# Nanobody variants against NifX

The nanobody covered a surface of the nitrogenase iron-molybdenum cofactor biosynthesis protein NifX from Methanothermobacter. There, strands bearing phenylalanine and isoleucine side chains were flanked by a helix and a charged loop. All structures and effects on binding described here were computed, and none was measured in an experiment.

Target sequence: MMVIHVIRIAVASDDGRYVNRHFADADAFIVFERIDNEIKFSEIRKLDGGKIEKHDDRWRRVLDLIDDCEIVICRRIGEKPLEEAKRRGVIVFESDDGIAAAILKSLTELNISCRV

Starting nanobody sequence: QVQLVESGGGLVQPGGSLRLSCAASGFTFSDYVMIWVRQAPGKGPEWIAYIKPNGSPHRDDSTKGRFTISRDNAKNTLYLQMTSLKPEDTALYYCARFDDYYVALDYRGPGTQVTVSS

Predicted complex (target, then binder):
């Protein structure tokens, strides 16, 4: 049995091309998996419905949605959610780049090899 | 040249059903993740459902199980079965292709309008 190490990367994007959503405001994250040095689409995770909620409550629910991902990439993140992400071992990158470029930069900064 | 052409939209009363189709050409349809996206007037795009090359469908929880994605690789066609339609489902629905090599949605169709009204 072969054990495959998978890195899950959540990207805040509503257009499928750019990192363009702030962490607390994002309605969906595109989750990618790095397997065998390749990036593959895994799933799209959405916050429960479109209810209007307090901002503080919203960022907590967003973090719960993606806290099993090693890397989260979003346009901007506030101080409170960033502190909690760090406590949970989630590494957060801020970017407005294209999704591929943002993922590659994040992996490069973490010294993780990847073919793109 | 890649083409995606949606059909099946229209005016429907609340509680009704529609089946949207997306005809694909110009690429090996069966190799790609395909996605339905909708956009209501004055709102940003909303991911509705996606389906992987191996045909594993994903039901979007925001529609509470009312929408089902499927594909027929022999006919190069993507489907969205919509039931129990509500006024808030009124939107332009389009299909899109996700390219793992470029890690992006690289092509999308012009969309088909769904209007749910009395």
């Amino acid at each position: 049995m072969m054990v495959i190490h998978v890195i899950r990367i959540a990207v805040a994007s509503d257009d499928g091309r750019y990192v363009n959503r702030h962490f607390a405001d994002a309605d969906a994250f595109i989750v990618f998996e790095r397997i065998d040095n390749e990036i593959k689409f895994s799933e799209i995770r959405k916050l429960d419905g479109g209810k209007i909620e307090k901002h503080d409550d919203r960022w907590r629910r967003v973090l719960d949605l993606i806290d099993d991902c090693e890397i989260v990439i979003c346009r901007r993140i506030g101080e409170k959610p960033l502190e909690e992400a760090k406590r949970r071992g989630v590494i957060v990158f801020e970017s407005d780049d294209g999704i591929a470029a943002a993922i590659l930069k994040s992996l490069t900064e973490l010294n993780i090899s990847c073919r793109v | 040249q890649v083409q995606l052409v949606e059909s099946g939209g229209g005016l429907v009363q609340p509680g009704g059903s529609l089946r949207l189709s997306c005809a694909a050409s110009g690429f090996t349809f069966s190799d790609y993740v395909m996605i339905w996206v909708r956009q209501a007037p004055g709102k940003g795009p909303e991911w509705i459902a996606y389906i992987k090359p191996n045909g594993s469908p994903h039901r979007d929880d925001s529609t509470k199980g009312r929408f089902t994605i499927s594909r027929d690789n022999a006919k190069n066609t993507l489907y969205l079965q919509m039931t129990s339609l509500k006024p808030e489902d009124t939107a332009l629905y389009y299909c899109a292709r996700f390219d793992d090599y470029y890690v992006a949605l690289d092509y999308r169709g012009p969309g088909t309008q769904v209007t749910v009204s009395s």

Residues were numbered sequentially along each chain, without an antibody numbering scheme. In the starting complex, all three complementarity-determining regions (CDRs) of the binder met at target F41. CDR3 also reached the target loop at G16 and R17, while framework residue W47 lay against target G16, I30 and I44. Each step introduced one mutation into the parent sequence, meaning the best design up to that point, and was judged against it.

## Step 1: F98->W

The CDR3 mutation F98->W gave a large predicted gain. The phenylalanine had rested against target F32 and F41, and tryptophan kept those contacts while extending to target G16 and I30. Its larger ring system probably covered this mostly hydrophobic patch more completely. The variant became the parent sequence.

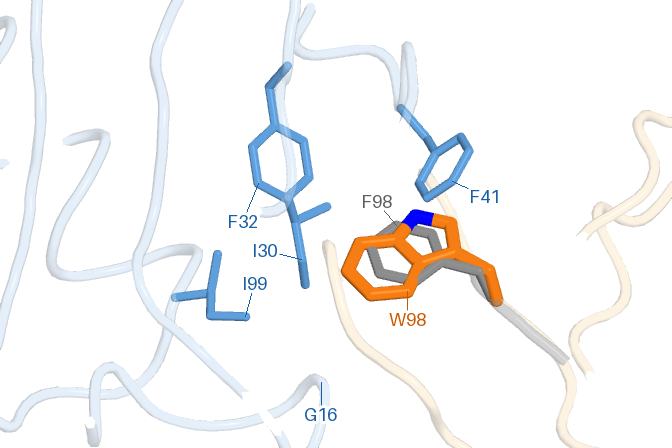
F98->W, with the old side chain in gray, the new one in orange, and target G16, I30, F32, F41 and I99 in blue. Only one of the repeated predictions is pictured each time, with dashes for its possible hydrogen bonds; only those that persist from model to model count as bonds in the text.

## Step 2: Y50->M

In CDR2, Y50->M produced a large predicted loss. Tyrosine had lain across target strand residues F41, E43 and I44, whereas the methionine variant could not be placed reliably on the target. A flexible chain may have been a poor substitute for a broad, rigid ring. Y50 was retained.

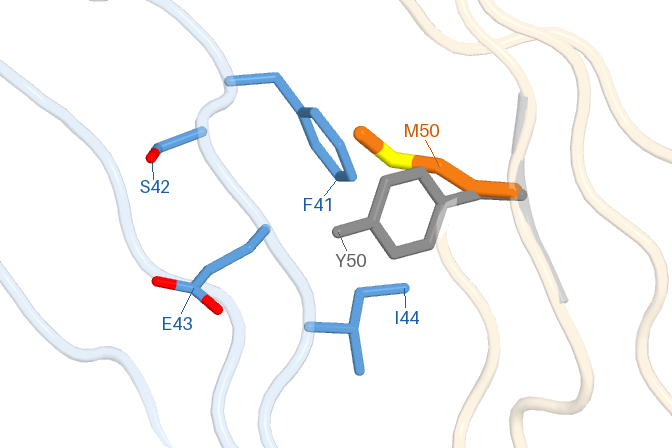
Y50->M, with the variant laid onto the earlier pose beside target F41, S42, E43 and I44.

## Step 3: N54->G

A predicted gain followed from N54->G in CDR2. Neither residue made a consistent contact with the target, and a salt bridge from binder E46 to target K46 disappeared, so the contacts did not explain the result. Glycine allows backbone angles that are difficult for other residues and may have eased the turn of the loop. The mutation was carried forward.

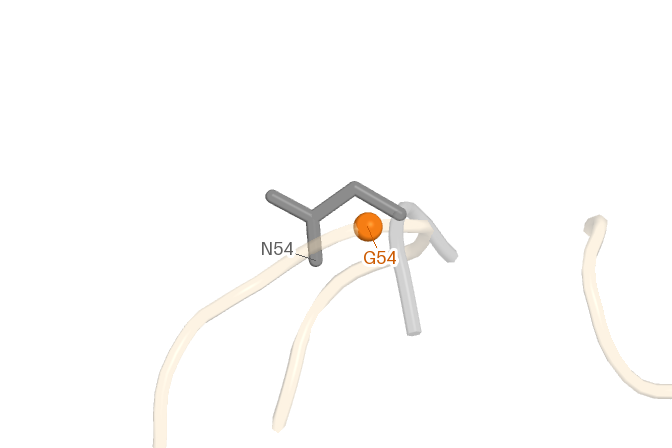
N54->G, with no target residue near enough to be drawn.

## Step 4: D100->L

The CDR3 mutation D100->L led to a large predicted loss. Aspartate had formed a hydrogen bond with the backbone of target F41, and with leucine no dependable binding arrangement emerged. A hydrocarbon side chain cannot satisfy a polar backbone group, which plausibly accounted for the cost. The parent sequence kept D100.

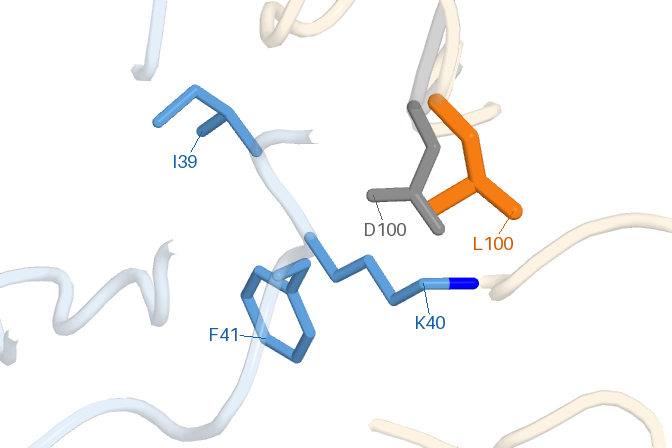
D100->L beside target I39, K40 and F41.

## Step 5: W98->A

Shortening the CDR3 side chain with W98->A caused a large predicted loss. Tryptophan had spanned target G16, I30, F32 and F41, and without it the position of the nanobody became uncertain. A methyl group presumably left much of this patch uncovered. W98 stayed in place.

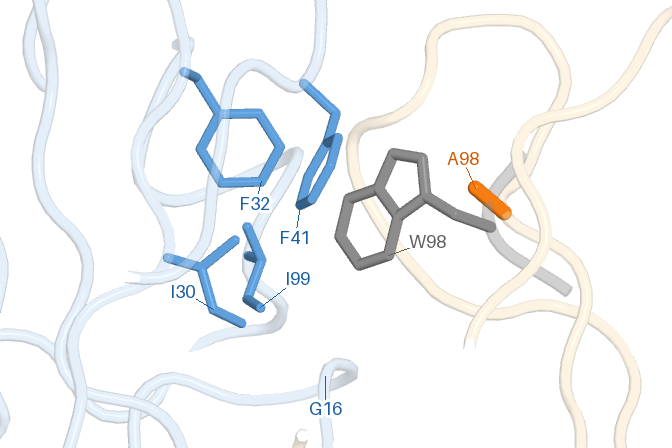
W98->A among target G16, I30, F32, F41 and I99.

## Step 6: L105->F

L105->F, near the end of CDR3, brought a large predicted loss. Like leucine, phenylalanine touched target G16 and used its backbone to form hydrogen bonds with target R17 and the G16 backbone. However, binder W98 lost contact with target G16 and I30, suggesting that the bulkier ring disturbed nearby packing. The mutation was discarded.

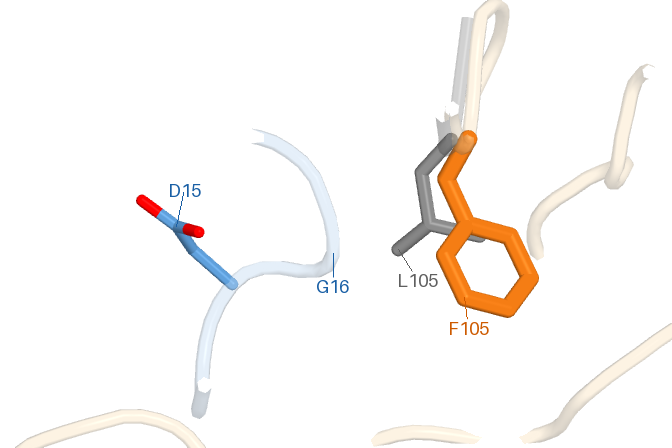
L105->F next to target D15 and G16.

## Step 7: I35->Y

With I35->Y in CDR1, predicted binding was essentially unchanged. Isoleucine had contacted target I44, whereas tyrosine met target A100 and A101 and formed a hydrogen bond with the A100 backbone. The nanobody as a whole sat differently, so these contacts belonged to an alternative pose with no evident advantage. The parent sequence kept I35.

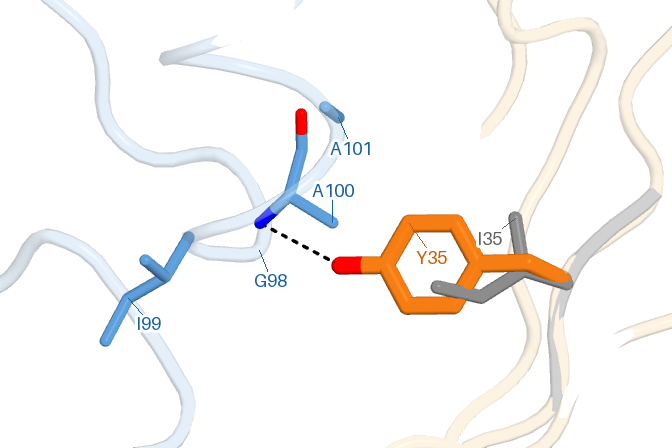
I35->Y, with the old binder laid onto the new pose near target G98, I99, A100 and A101.

## Step 8: V103->L

V103->L in CDR3 yielded a predicted gain. Both side chains nestled against target F32, I39 and A100, where the strands met the helix. Elsewhere, binder W47 lost contact with target D15, and binder W98 with target G16. No new partner explained the gain, although the longer leucine may have filled the same hydrophobic recess more snugly. L103 entered the parent sequence.

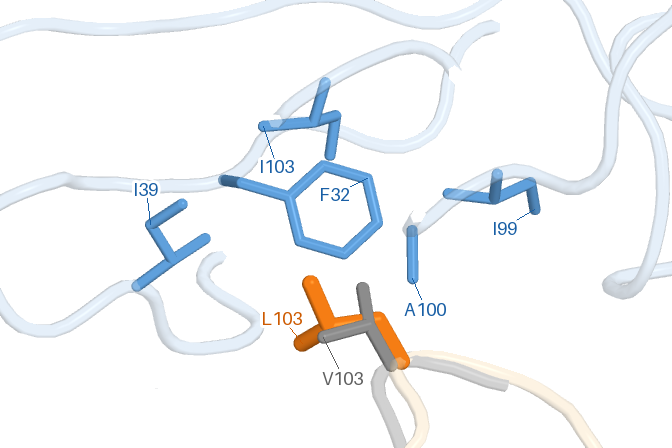
Binder V103->L among target F32, I39, I99, A100 and I103.

## Step 9: Y50->R

The CDR2 mutation Y50->R resulted in a large predicted loss. The tyrosine contacts with target F41, E43 and I44 gave way to a poorly defined complex. Arginine could in principle pair with target E43, but this result and the methionine one both suggested that the site favored an aromatic ring over a flexible chain. Y50 was kept.

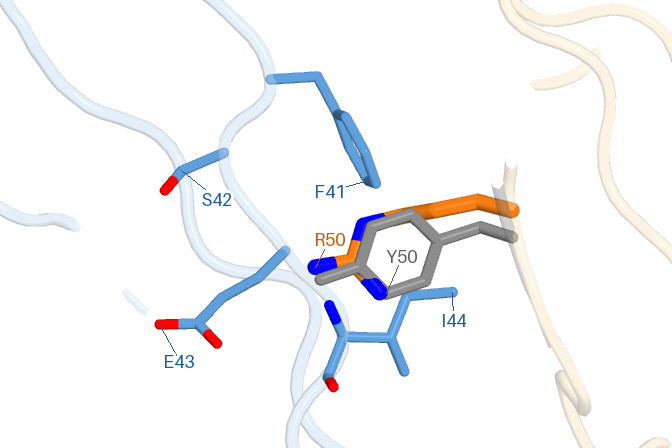
Y50->R alongside target F41, S42, E43 and I44.

## Step 10: L103->P

A large predicted loss accompanied L103->P in CDR3. Proline still touched target F32 and I39 but no longer reached target A100. Binder Y102 took up that contact, and the salt bridge from binder E46 to target K46 returned, without making up the difference. Proline probably filled the recess less well and may also have constrained the loop. Leucine was retained.

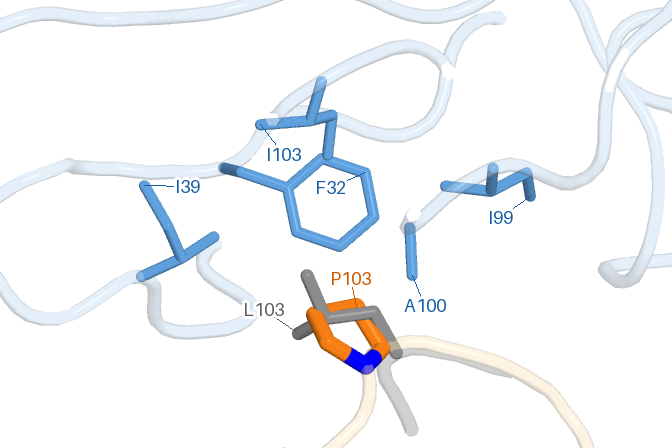
Binder L103->P with target F32, I39, I99, A100 and I103.

## Step 11: L105->E

L105->E in CDR3 incurred a large predicted loss. Glutamate preserved the contacts of leucine with target G16 and R17. Binder E46 regained its salt bridge with target K46, binder W98 again touched target G16, and the hydrogen bond from binder W47 moved from the backbone of target S13 to that of D14.

These changes offered no clear explanation. One possibility was that a negative charge was unfavorable near target D14 and D15. Taken with the phenylalanine result, the loss implied that the side chain mattered even where the backbone supplied the hydrogen bonds. L105 remained.

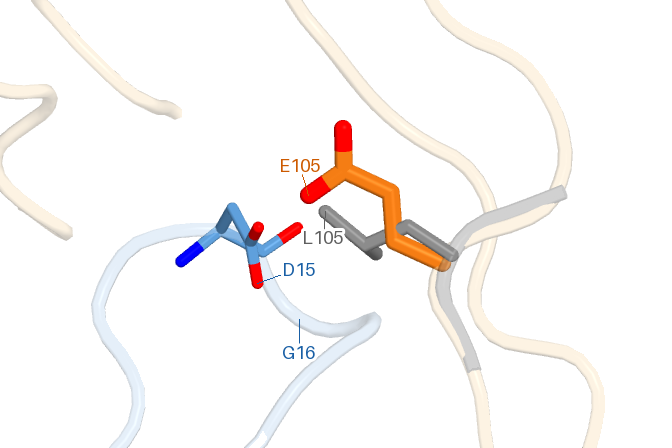
L105->E beside target D15 and G16.

## Step 12: Y101->R

The CDR3 mutation Y101->R was about neutral for predicted binding. Tyrosine had only grazed target V116, and arginine found no lasting partner. The position appeared peripheral, with little contribution from either side chain. The mutation was not carried forward.

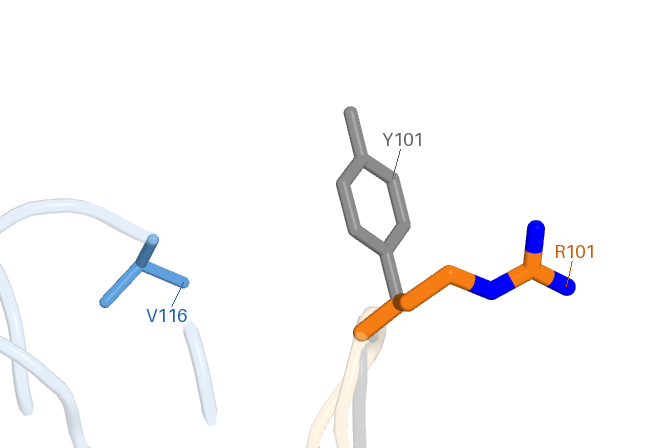
Y101->R near target V116.

## Step 13: K52->S

In CDR2, K52->S gave a large predicted loss. Lysine had lain against target F41 and S42 and formed a hydrogen bond with the S42 backbone. Serine, probably too short to reach, made no persistent contact.

Elsewhere, binder E46 and D60 gained contacts with target K46, and binder Y50 formed a hydrogen bond with the backbone of target I44. Binder W47 parted from target D14, as did binder S62 from target K46. The parent sequence kept K52.

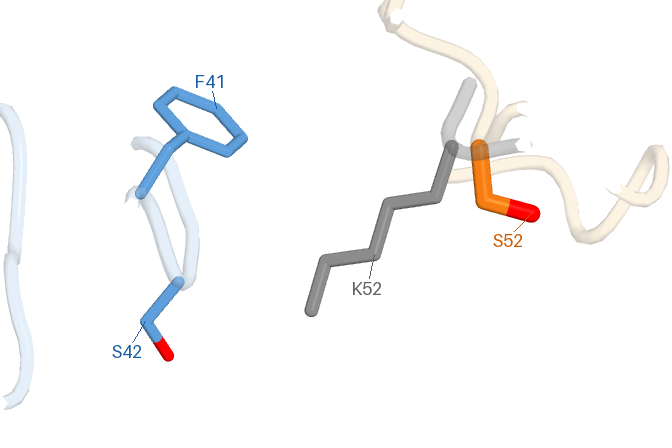
K52->S next to target F41 and S42.

## Step 14: A104->T

A104->T in CDR3 produced neither a clear predicted gain nor a loss. Alanine had only brushed target G16 and R17. Threonine formed a hydrogen bond with the G16 backbone, and binder W98 recovered its contact with that same target residue. The new bond may merely have repaid the cost of taking water away from the polar groups. A104 was retained.

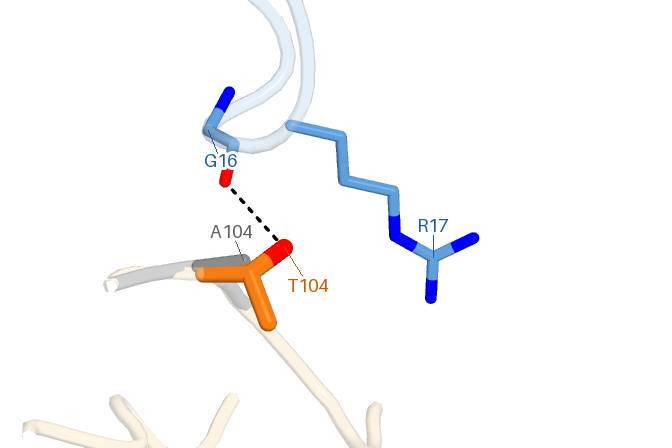
A104->T beside target G16 and R17.

## Step 15: K52->A

The CDR2 mutation K52->A caused a large predicted loss. Alanine maintained neither the packing against target F41 and S42 nor the hydrogen bond to the S42 backbone. As with serine, binder E46 and D60 engaged target K46 and binder Y50 bonded to the backbone of target I44, apparently without replacing what lysine had supplied. The variant was set aside.

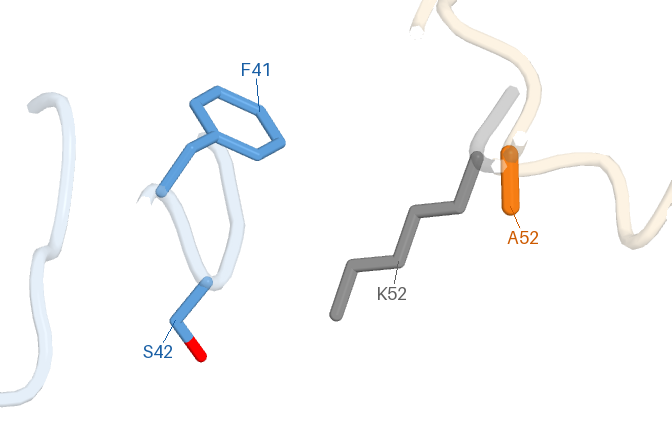
K52->A with target F41 and S42.

## Step 16: W98->V

For W98->V in CDR3, the outcome was a large predicted loss. In the parent sequence tryptophan covered target I30, F32 and F41, while the valine variant had no well-defined placement. Together with the alanine and phenylalanine results, this suggested that the patch called for a large surface as well as a hydrophobic one. W98 was kept.

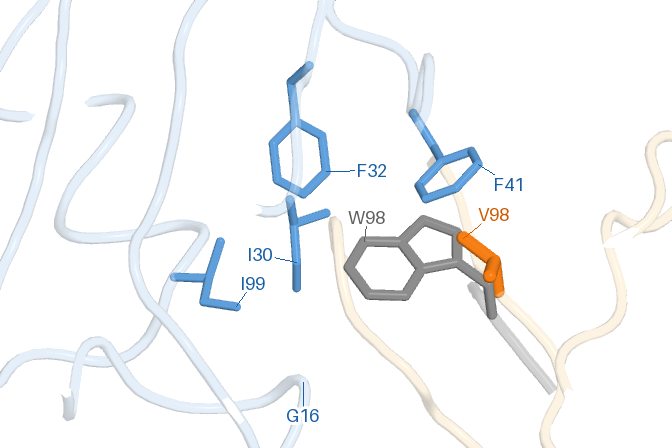
W98->V among target G16, I30, F32, F41 and I99.

## Step 17: D100->F

D100->F in CDR3 led to a large predicted loss. The hydrogen bond to the backbone of target F41 vanished, phenylalanine established no stable contact in exchange, and binder W47 lost touch with target D14. As with leucine, the likely cause was a nonpolar side chain where the target backbone needed a polar partner. Aspartate was retained.

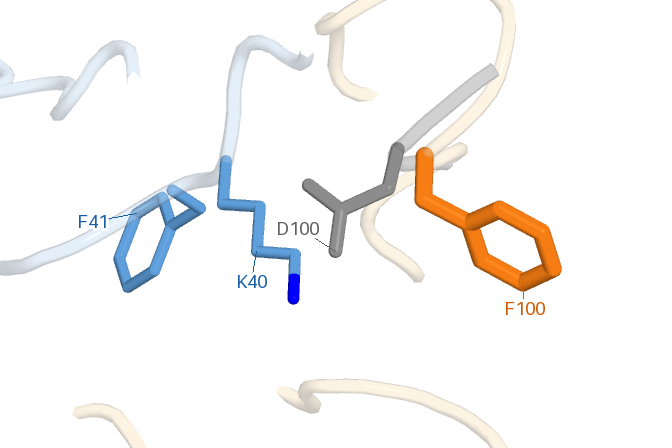
D100->F near target K40 and F41.

## Step 18: K52->L

A large predicted loss came with K52->L in CDR2. Leucine still touched target F41 but lost both the packing and the hydrogen bond at target S42. Binder E46, Y50 and D60 gained the same contacts as in the serine and alanine variants, while binder S62 no longer rested against target K46. All three replacements gave up target S42, which pointed to the reach and terminal amine of lysine as the useful features. K52 stayed.

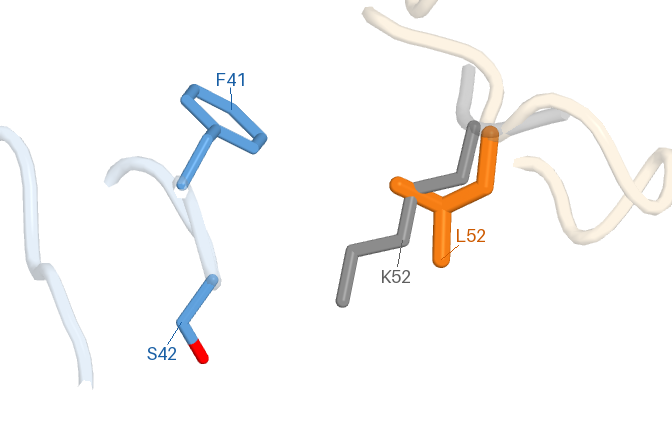
K52->L alongside target F41 and S42.

## Step 19: L103->E

The CDR3 mutation L103->E produced a large predicted loss. Leucine had been tucked against target F32, I39 and A100, but the glutamate variant could not be positioned with any certainty. Burying a carboxylate among these nonpolar residues was probably costly. The parent sequence was left unchanged.

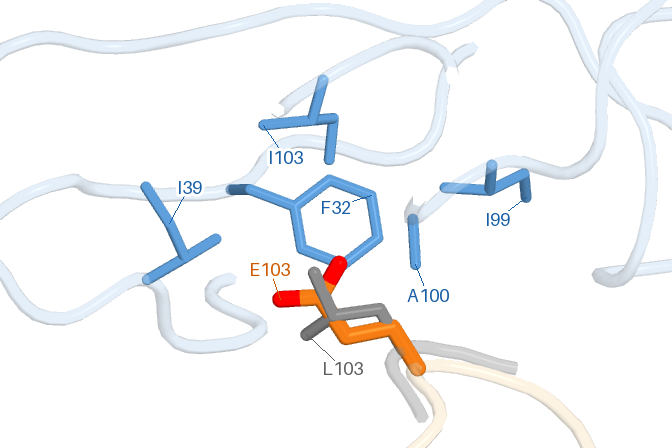
Binder L103->E among target F32, I39, I99, A100 and I103.

## The design combining F98->W, N54->G and V103->L

The best design in the series carried these three mutations. It showed a large predicted gain over the starting nanobody, and its interface was modelled with confidence.

Final nanobody sequence: QVQLVESGGGLVQPGGSLRLSCAASGFTFSDYVMIWVRQAPGKGPEWIAYIKPGGSPHRDDSTKGRFTISRDNAKNTLYLQMTSLKPEDTALYYCARWDDYYLALDYRGPGTQVTVSS

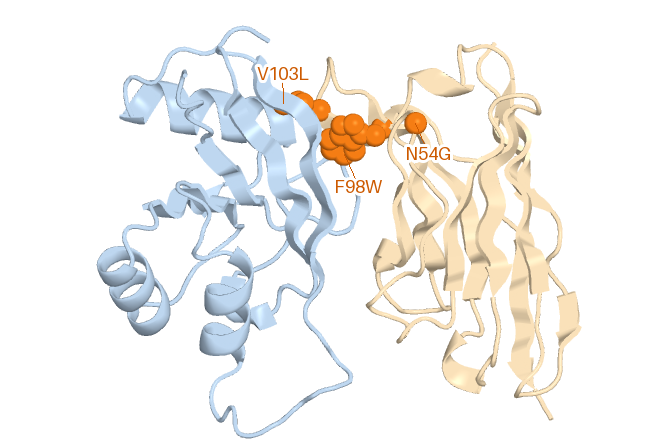
The whole final complex, with the target in pale blue, the binder in pale orange and the side chains that differ from the start as orange spheres.

On the hydrophobic part of this NifX surface, the predictions favored a large aromatic side chain, tryptophan, at binder position 98 over target I30, F32 and F41. They also favored leucine at binder position 103 against target F32, I39 and A100, and tyrosine at binder position 50 across target F41, E43 and I44. Along the target backbone they favored polar partners, with binder D100 bonded to target F41 and the long binder K52 reaching target S42.

At the target loop, leucine was preferred at binder position 105, whose backbone bonded to target G16 and R17. Glycine was preferred to asparagine at binder position 54, away from direct contact. Binder V33, I35, P45, W47 and S62 completed the interface, although only I35 among them was varied. The replacements tried at binder positions 101 and 104 made little difference.

The predictions argued against small side chains at binder position 98, flexible chains in place of the ring at 50, shorter uncharged residues at 52 and hydrophobic ones at 100. They likewise disfavored proline or glutamate at binder position 103, and phenylalanine or glutamate at 105.